User: The target is a primase-like DNA-binding domain-containing protein from Hyphomicrobium.

Target sequence: MGDKVEELGWQVATFAADRLHPDEYSCVGSSAVWEAYLAWCRERHAVPLAFAVFHNEFEKVAEAVGMKRRQVGAHVNYDGVRVESTVTA

Starting nanobody, numbered sequentially: QVQLVETGGGLVQPGGSLKLSCAASGSVIMIIPMGWYRQAPGKQRELVATMIDEDRTLSEDSVKGRFTISRDNAKNTVYLQMNSLKPEDTAVYYCNALAISSRGGNYWGQGTQVTVSS

Predicted complex (target, then binder):
């Protein structure tokens, strides 16, 4: 099996499934998504992707699932989702 | 929650074809990849093919050129066209999805038996 390519593609999708939840009254910014991803990687003792690589892969996930995205200057906001903190009590 | 229902399994002779379908349903779902795994008796479940979208598809080397994965997002359904079937393809085929949902995570169907036998 092509572990490296599959793991990279699955890593971002797995992160999204683990940490994002539908919430029609919320939105989340790309920086908050990135911070949650870094925390998710630390919990799993995984080396995170470079920001640009992660962002590109996350954008593909968002588009595939139909997340509403809005460009706000240099940032992106994703509507209808909230991101779960990886730091819990 | 997300429910996955597989159809299309059965008994077929070597060289034959089958088309598997898996429909996803549930409240407030965003399905990221959908795909197929299989488990032969006494073996670990292994990836067969999966896709996020038309540009992001993966399949095992042993099925490339024989199996084609496709997806109808309007129906939340993934398909596996299986051609040139071999006895080695005999297994229970499981639908799998990763979903952004209230509980989130990885979802599995109940499986459909595919038997390739002379």
């Amino acid at each position: 099996m092509g572990d490296k390519v599959e793991e990279l593609g699955w890593q971002v999708a797995t992160f999204a499934a683990d940490r994002l939840h539908p919430d029609e009254y919320s939105c989340v910014g790309s920086s908050a998504v990135w911070e949650a991803y870094l925390a998710w990687c630390r919990e799993r003792h995984a080396v995170p992707l470079a920001f640009a690589v992660f962002h590109n892969e996350f954008e593909k996930v968002a588009e595939a699932v139909g997340m509403k995205r809005r460009q706000v200057g240099a940032h992106v906001n994703y509507d209808g989702v909230r991101v779960e903190s990886t730091v819990t009590a | 929650q997300v429910q996955l229902v597989e159809t299309g399994g059965g008994l077929v002779q070597p060289g034959g074809s089958l088309k598997l379908s898996c429909a996803a349903s549930g409240s407030v779902i965003m399905i990221i990849p959908m795909g197929w795994y299989r488990q032969a008796p006494g073996k670990q479940r292994e990836l067969v093919a999966t896709m996020i979208d038309e540009d992001r598809t993966l399949s095992e080397d042993s099925v490339k050129g024989r199996f084609t994965i496709s997806r109808d997002n309007a129906k939340n359904t993934v398909y596996l066209q299986m051609n040139s079937l071999k006895p080695e393809d005999t297994a229970v085929y499981y639908c799998n999805a990763l979903a952004i949902s209230s509980r989130g995570g990885n979802y599995w169907g109940q499986g459909t038996q595919v038997t390739v036998s002379s």

Advisor: All structures and binding changes here are computational predictions, not laboratory measurements.

User: What happens with I31G, I52V, D53N and S101Y together?

Advisor: Predicted affinity is much lower. In CDR3, S101 has a backbone hydrogen bond with target H21, while the other edited residues only graze the target. The variant has no reliable pose, so the cause is unclear.

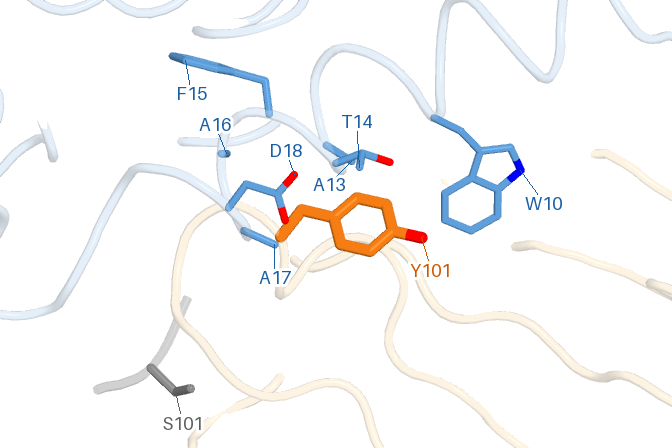
S101Y overlaid on the starting pose near target A17 and D18, with the old side chain gray, the new one orange and target residues blue. These views use one predicted model apiece and draw its polar contacts as dashes; the discussion ignores those that don't recur across predictions.

User: How about R56K, L58D, L98G and G105K?

Advisor: This is expected to be a far weaker binder, with no dependable pose. Originally, R56 rests against target K60, L98 covers target T14 and A17, and G105 pairs its backbone with that A17. Glycine removes L98's packing side chain, and D58 may bring like charge near target E6, but neither effect is isolated.

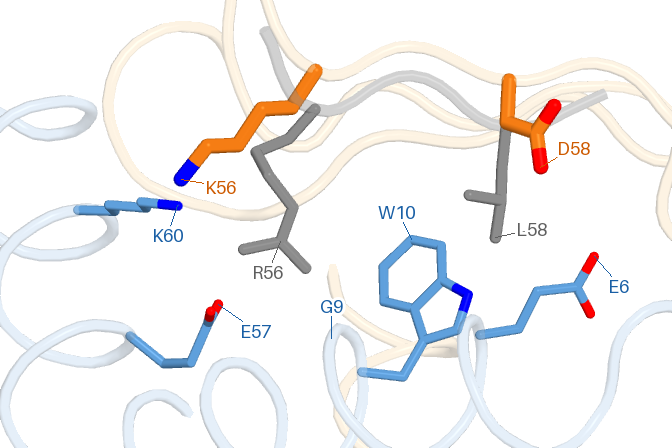
R56K and L58D overlaid on the starting pose near target E6, W10 and K60.

User: And M30P alone?

Advisor: The predicted effect is strongly negative. M30, in CDR1, lies against target V65 and V81. Proline is shorter and restricts the backbone, either of which could matter, though no convincing pose emerges.

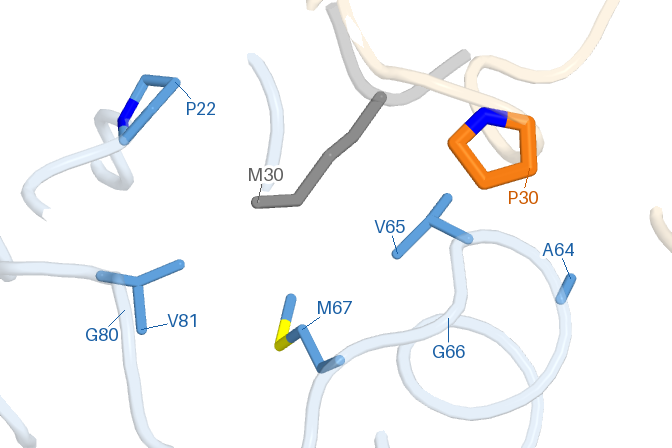
M30P overlaid on the starting pose near target V65 and V81.

User: What does I31L do?

Advisor: It is expected to reduce affinity sharply, leaving the pose uncertain. I31 only brushes target V65, so the contacts do not explain such a large response to a similar side chain.

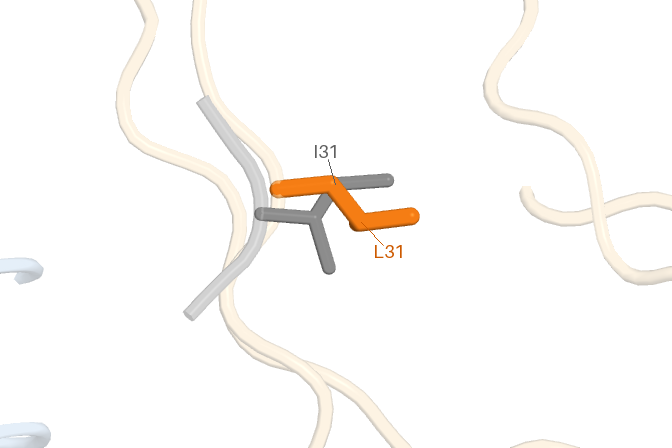
I31L, with no target residue close enough to be drawn.

User: What about V28I, I29F, M30R and L98R?

Advisor: The set is computed to be highly unfavorable. V28 sits against target P22, and I29 has no consistent contact. The arginines replace hydrophobic residues that pack on the target, which may be costly, but without a trustworthy pose that remains a guess.

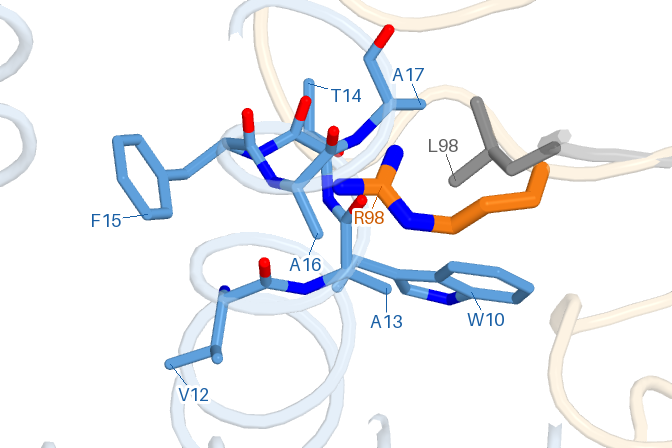
L98R overlaid on the starting pose near target A13, T14 and A17.

User: How do I52Y, A99V and S101H fare?

Advisor: Predicted affinity is far lower, and the binder has no settled placement. I52, in CDR2, lightly touches target G9 and A64, A99 skims target A17, and S101 bonds to target H21. Every replacement is larger, so crowding is possible. The starting design remains the current lead.

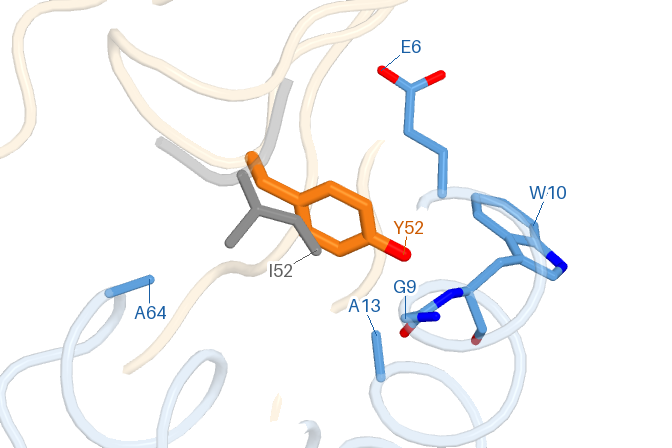
I52Y near target G9, W10 and A64.

User: What does P33A do?

Advisor: It is expected to enhance affinity, and this variant becomes the current lead. P33 contacts target W10 and A13. Alanine keeps only the W10 contact, while binder L98 now also reaches target A13. Removing the rigid ring may let CDR1 settle more comfortably, though the contacts alone do not explain the gain.

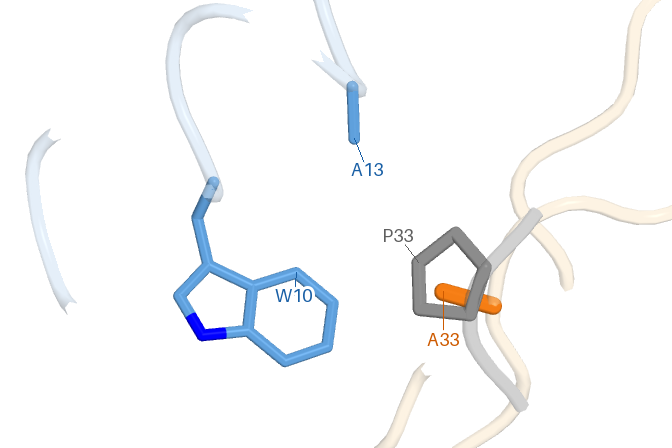
P33A beside target W10 and A13.

User: With A33 in place, what about L98K, S102D and G104E?

Advisor: Predicted affinity is essentially unchanged, so the current lead stays. K98 still packs, presumably through its hydrocarbon stem, trading target A17 for W10. D102 loses the backbone hydrogen bond to target H21, and E104 sits near the like charge of target D18. New contacts may compensate, including a hydrogen bond from binder Y37 to target W10.

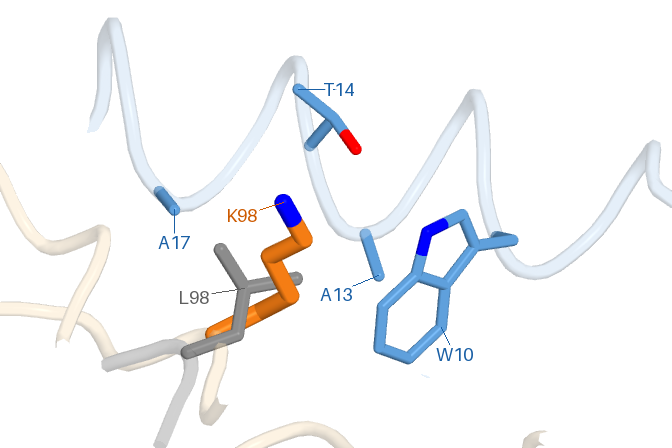
L98K near target W10, A13, T14 and A17.

User: And I29F, A33P and L98R?

Advisor: The predicted effect is strongly negative. F29 finds no lasting contact. R98 forms a salt bridge with target D18, but binder I32 loses its packing on target A13, A16 and A17. That loss and the reversal of the favorable alanine edit may outweigh the new charge pair.

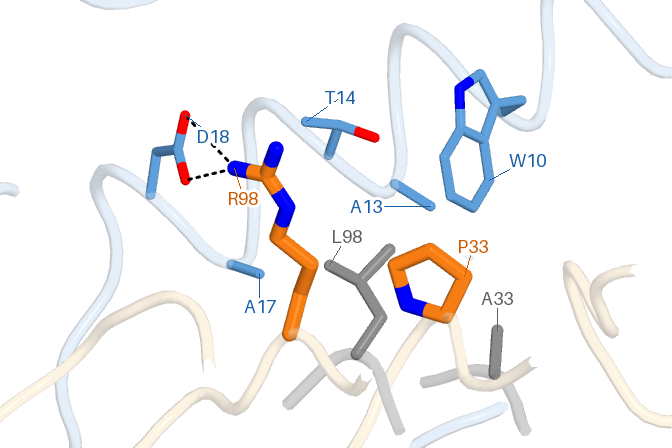
L98R and A33P near target W10, A13, A17 and D18.

User: What does M30P do in the A33 background?

Advisor: It is computed to be unfavorable. P30 keeps methionine's contact with target V65 but misses P22. Binder I32 also loses target A16 and A17, and R56 loses its packing on target K60, suggesting that the effect spreads beyond the edited residue.

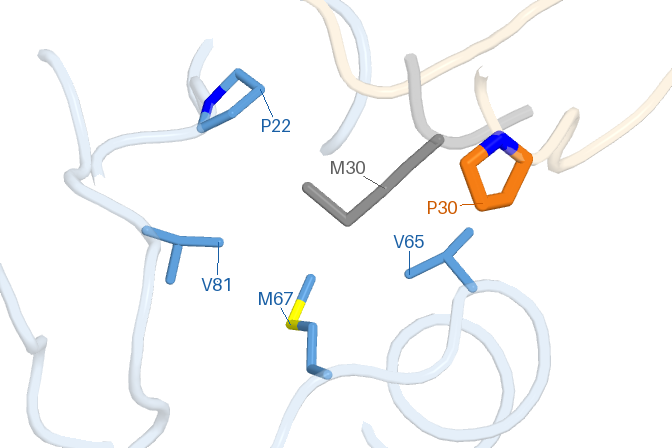
M30P near target P22, V65 and V81.

User: How about I32F, L98G, S102P and G105H?

Advisor: A much weaker binder is expected, with no credible pose. I32 nestles among target A13, A16, A17, V61 and V65, where phenylalanine may be too bulky. The other edits remove L98's side chain and alter residues whose backbones bond to target H21 and A17, so several causes are possible.

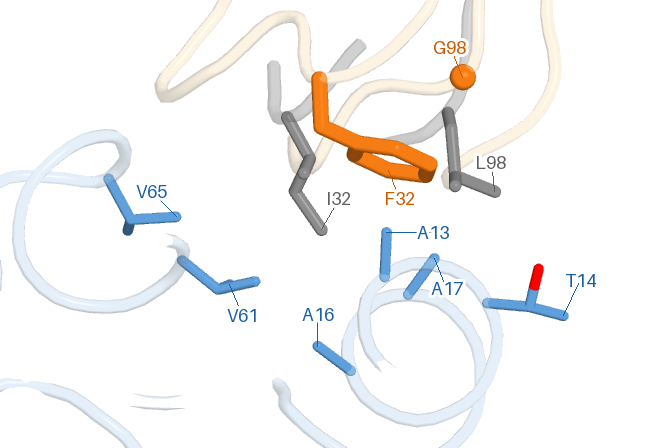
I32F and L98G near target A13, T14, A17, V61 and V65.

User: What comes of I52L, R56I, I100T and S101G?

Advisor: They are expected to reduce affinity greatly, and the pose is unresolved. I100 lies across target A16, L20, H21 and P22, which smaller, polar threonine may cover poorly. Isoleucine also cannot replace R56's hydrogen bond to the backbone of target K60. The individual costs are unknown.

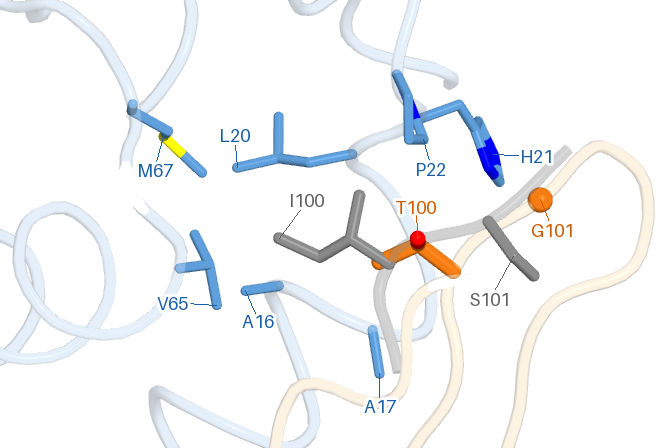
I100T and S101G near target A16, L20, H21 and P22.

User: And I31L, R56L, G104A and G105N?

Advisor: Predicted affinity falls steeply. N105 hydrogen-bonds to target D18 and the A17 backbone, but L56 gives up arginine's hold on target K60, and binder S102 loses its bond to target H21. A104 makes no stable contact, and L31 still only grazes target V65. The new bonds apparently fail to offset the losses.

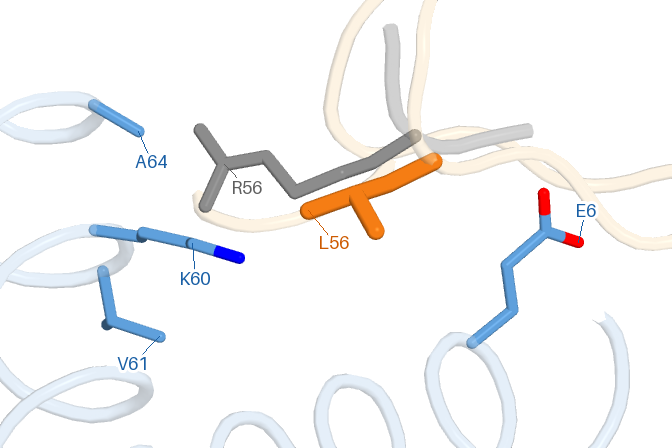
R56L near target E6, K60, V61 and A64.

User: What about V28T, I31P and I52L?

Advisor: The predicted effect is positive, making this the current lead. T28 rests on target P22, where V28 has no regular contact in the previous lead. L52 packs against target G9 and W10, whereas isoleucine only brushes A13 and A64, so leucine's different branching may fit this helix better. P31 still just touches target V65. The credit cannot be divided among the edits.

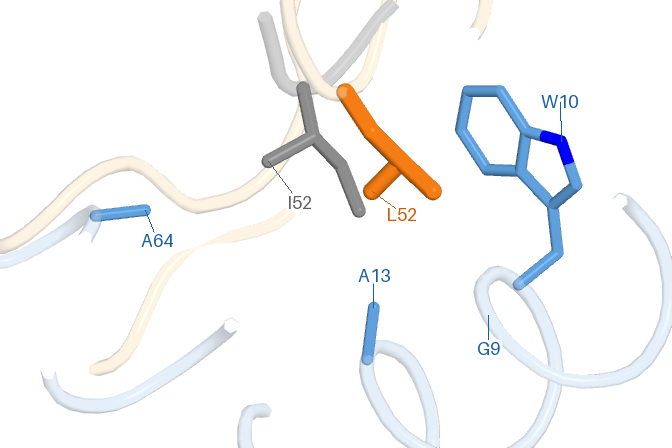
I52L near target G9, W10, A13 and A64.

User: From there, how do I29F, M30P, D55S and A99I fare?

Advisor: This variant is expected to be a stronger binder and takes over as the current lead. Unlike I29, F29 reaches a hydrophobic patch formed by target P22, V65, M67 and V81. P30 retains only target V65, S55 drops a faint contact with target E6, and I99 still skims target A17.

Context seems important, since M30P alone is computed to be unfavorable and F29 makes no steady contact in an earlier variant. The neighboring prolines may position the ring to take over methionine's packing.

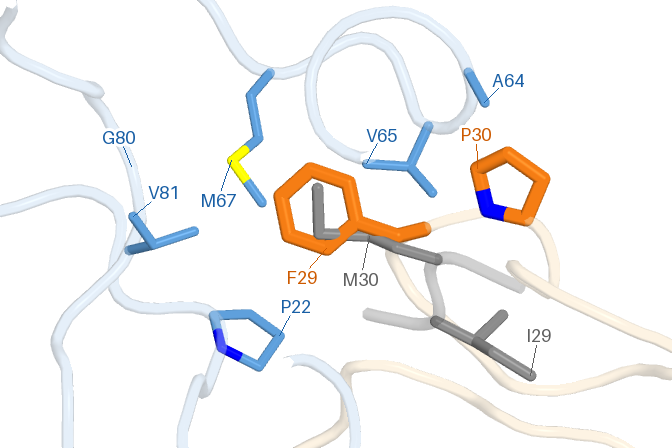
M30P and I29F near target P22, V65, M67 and V81.

User: What does F29N do?

Advisor: Predicted affinity is lower, so F29 stays. Smaller, polar asparagine only brushes target P22 and V65 and misses M67 and V81, while binder T28 also loses target P22. This single edit supports the inference that the patch favors a large hydrophobic side chain.

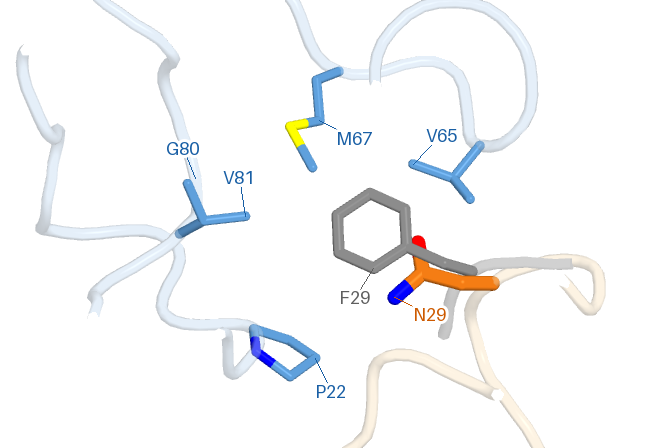
F29N near target P22, V65, M67 and V81.

User: Which design is best overall, and what does this target want?

Advisor: The best carries V28T, I29F, M30P, I31P, P33A, I52L, D55S and A99I. It has a confidently modelled interface and much higher predicted affinity than the start.

Final sequence: QVQLVETGGGLVQPGGSLKLSCAASGSTFPPIAMGWYRQAPGKQRELVATMLDESRTLSEDSVKGRFTISRDNAKNTVYLQMNSLKPEDTAVYYCNALIISSRGGNYWGQGTQVTVSS

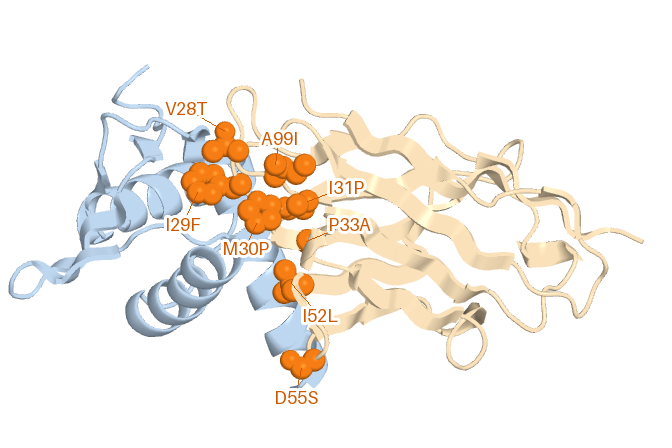
The final complex, with the target pale blue, the binder pale orange and side chains that differ from the start as orange spheres.

The predictions favor a largely hydrophobic interface. In CDR1, they favor an aromatic F29 on the target's P22, V65, M67 and V81 patch, flanked by T28, P30 and P31, along with aliphatic I32 against target A13, A17 and V61, and a small alanine at 33. In CDR2, L52 and L58 pack on target W10, T50 hydrogen-bonds to it, and R56 forms a salt bridge with target E57, despite the like charge of nearby K60.

In CDR3, the favored design keeps aliphatic L98 on target A13, T14 and A17 and I100 on target A16, L20, H21 and P22. Small residues at 101, 102 and 105 supply backbone hydrogen bonds to target H21 and A17.

The predictions disfavor asparagine at 29, proline at 33, and M30P or I31L on their own. Less certainly, because the edits come in groups, they argue against extra bulk at 32, glycine or arginine at 98, a hydrophobic replacement for R56, and gaining polar contacts with target D18 at the cost of existing contacts.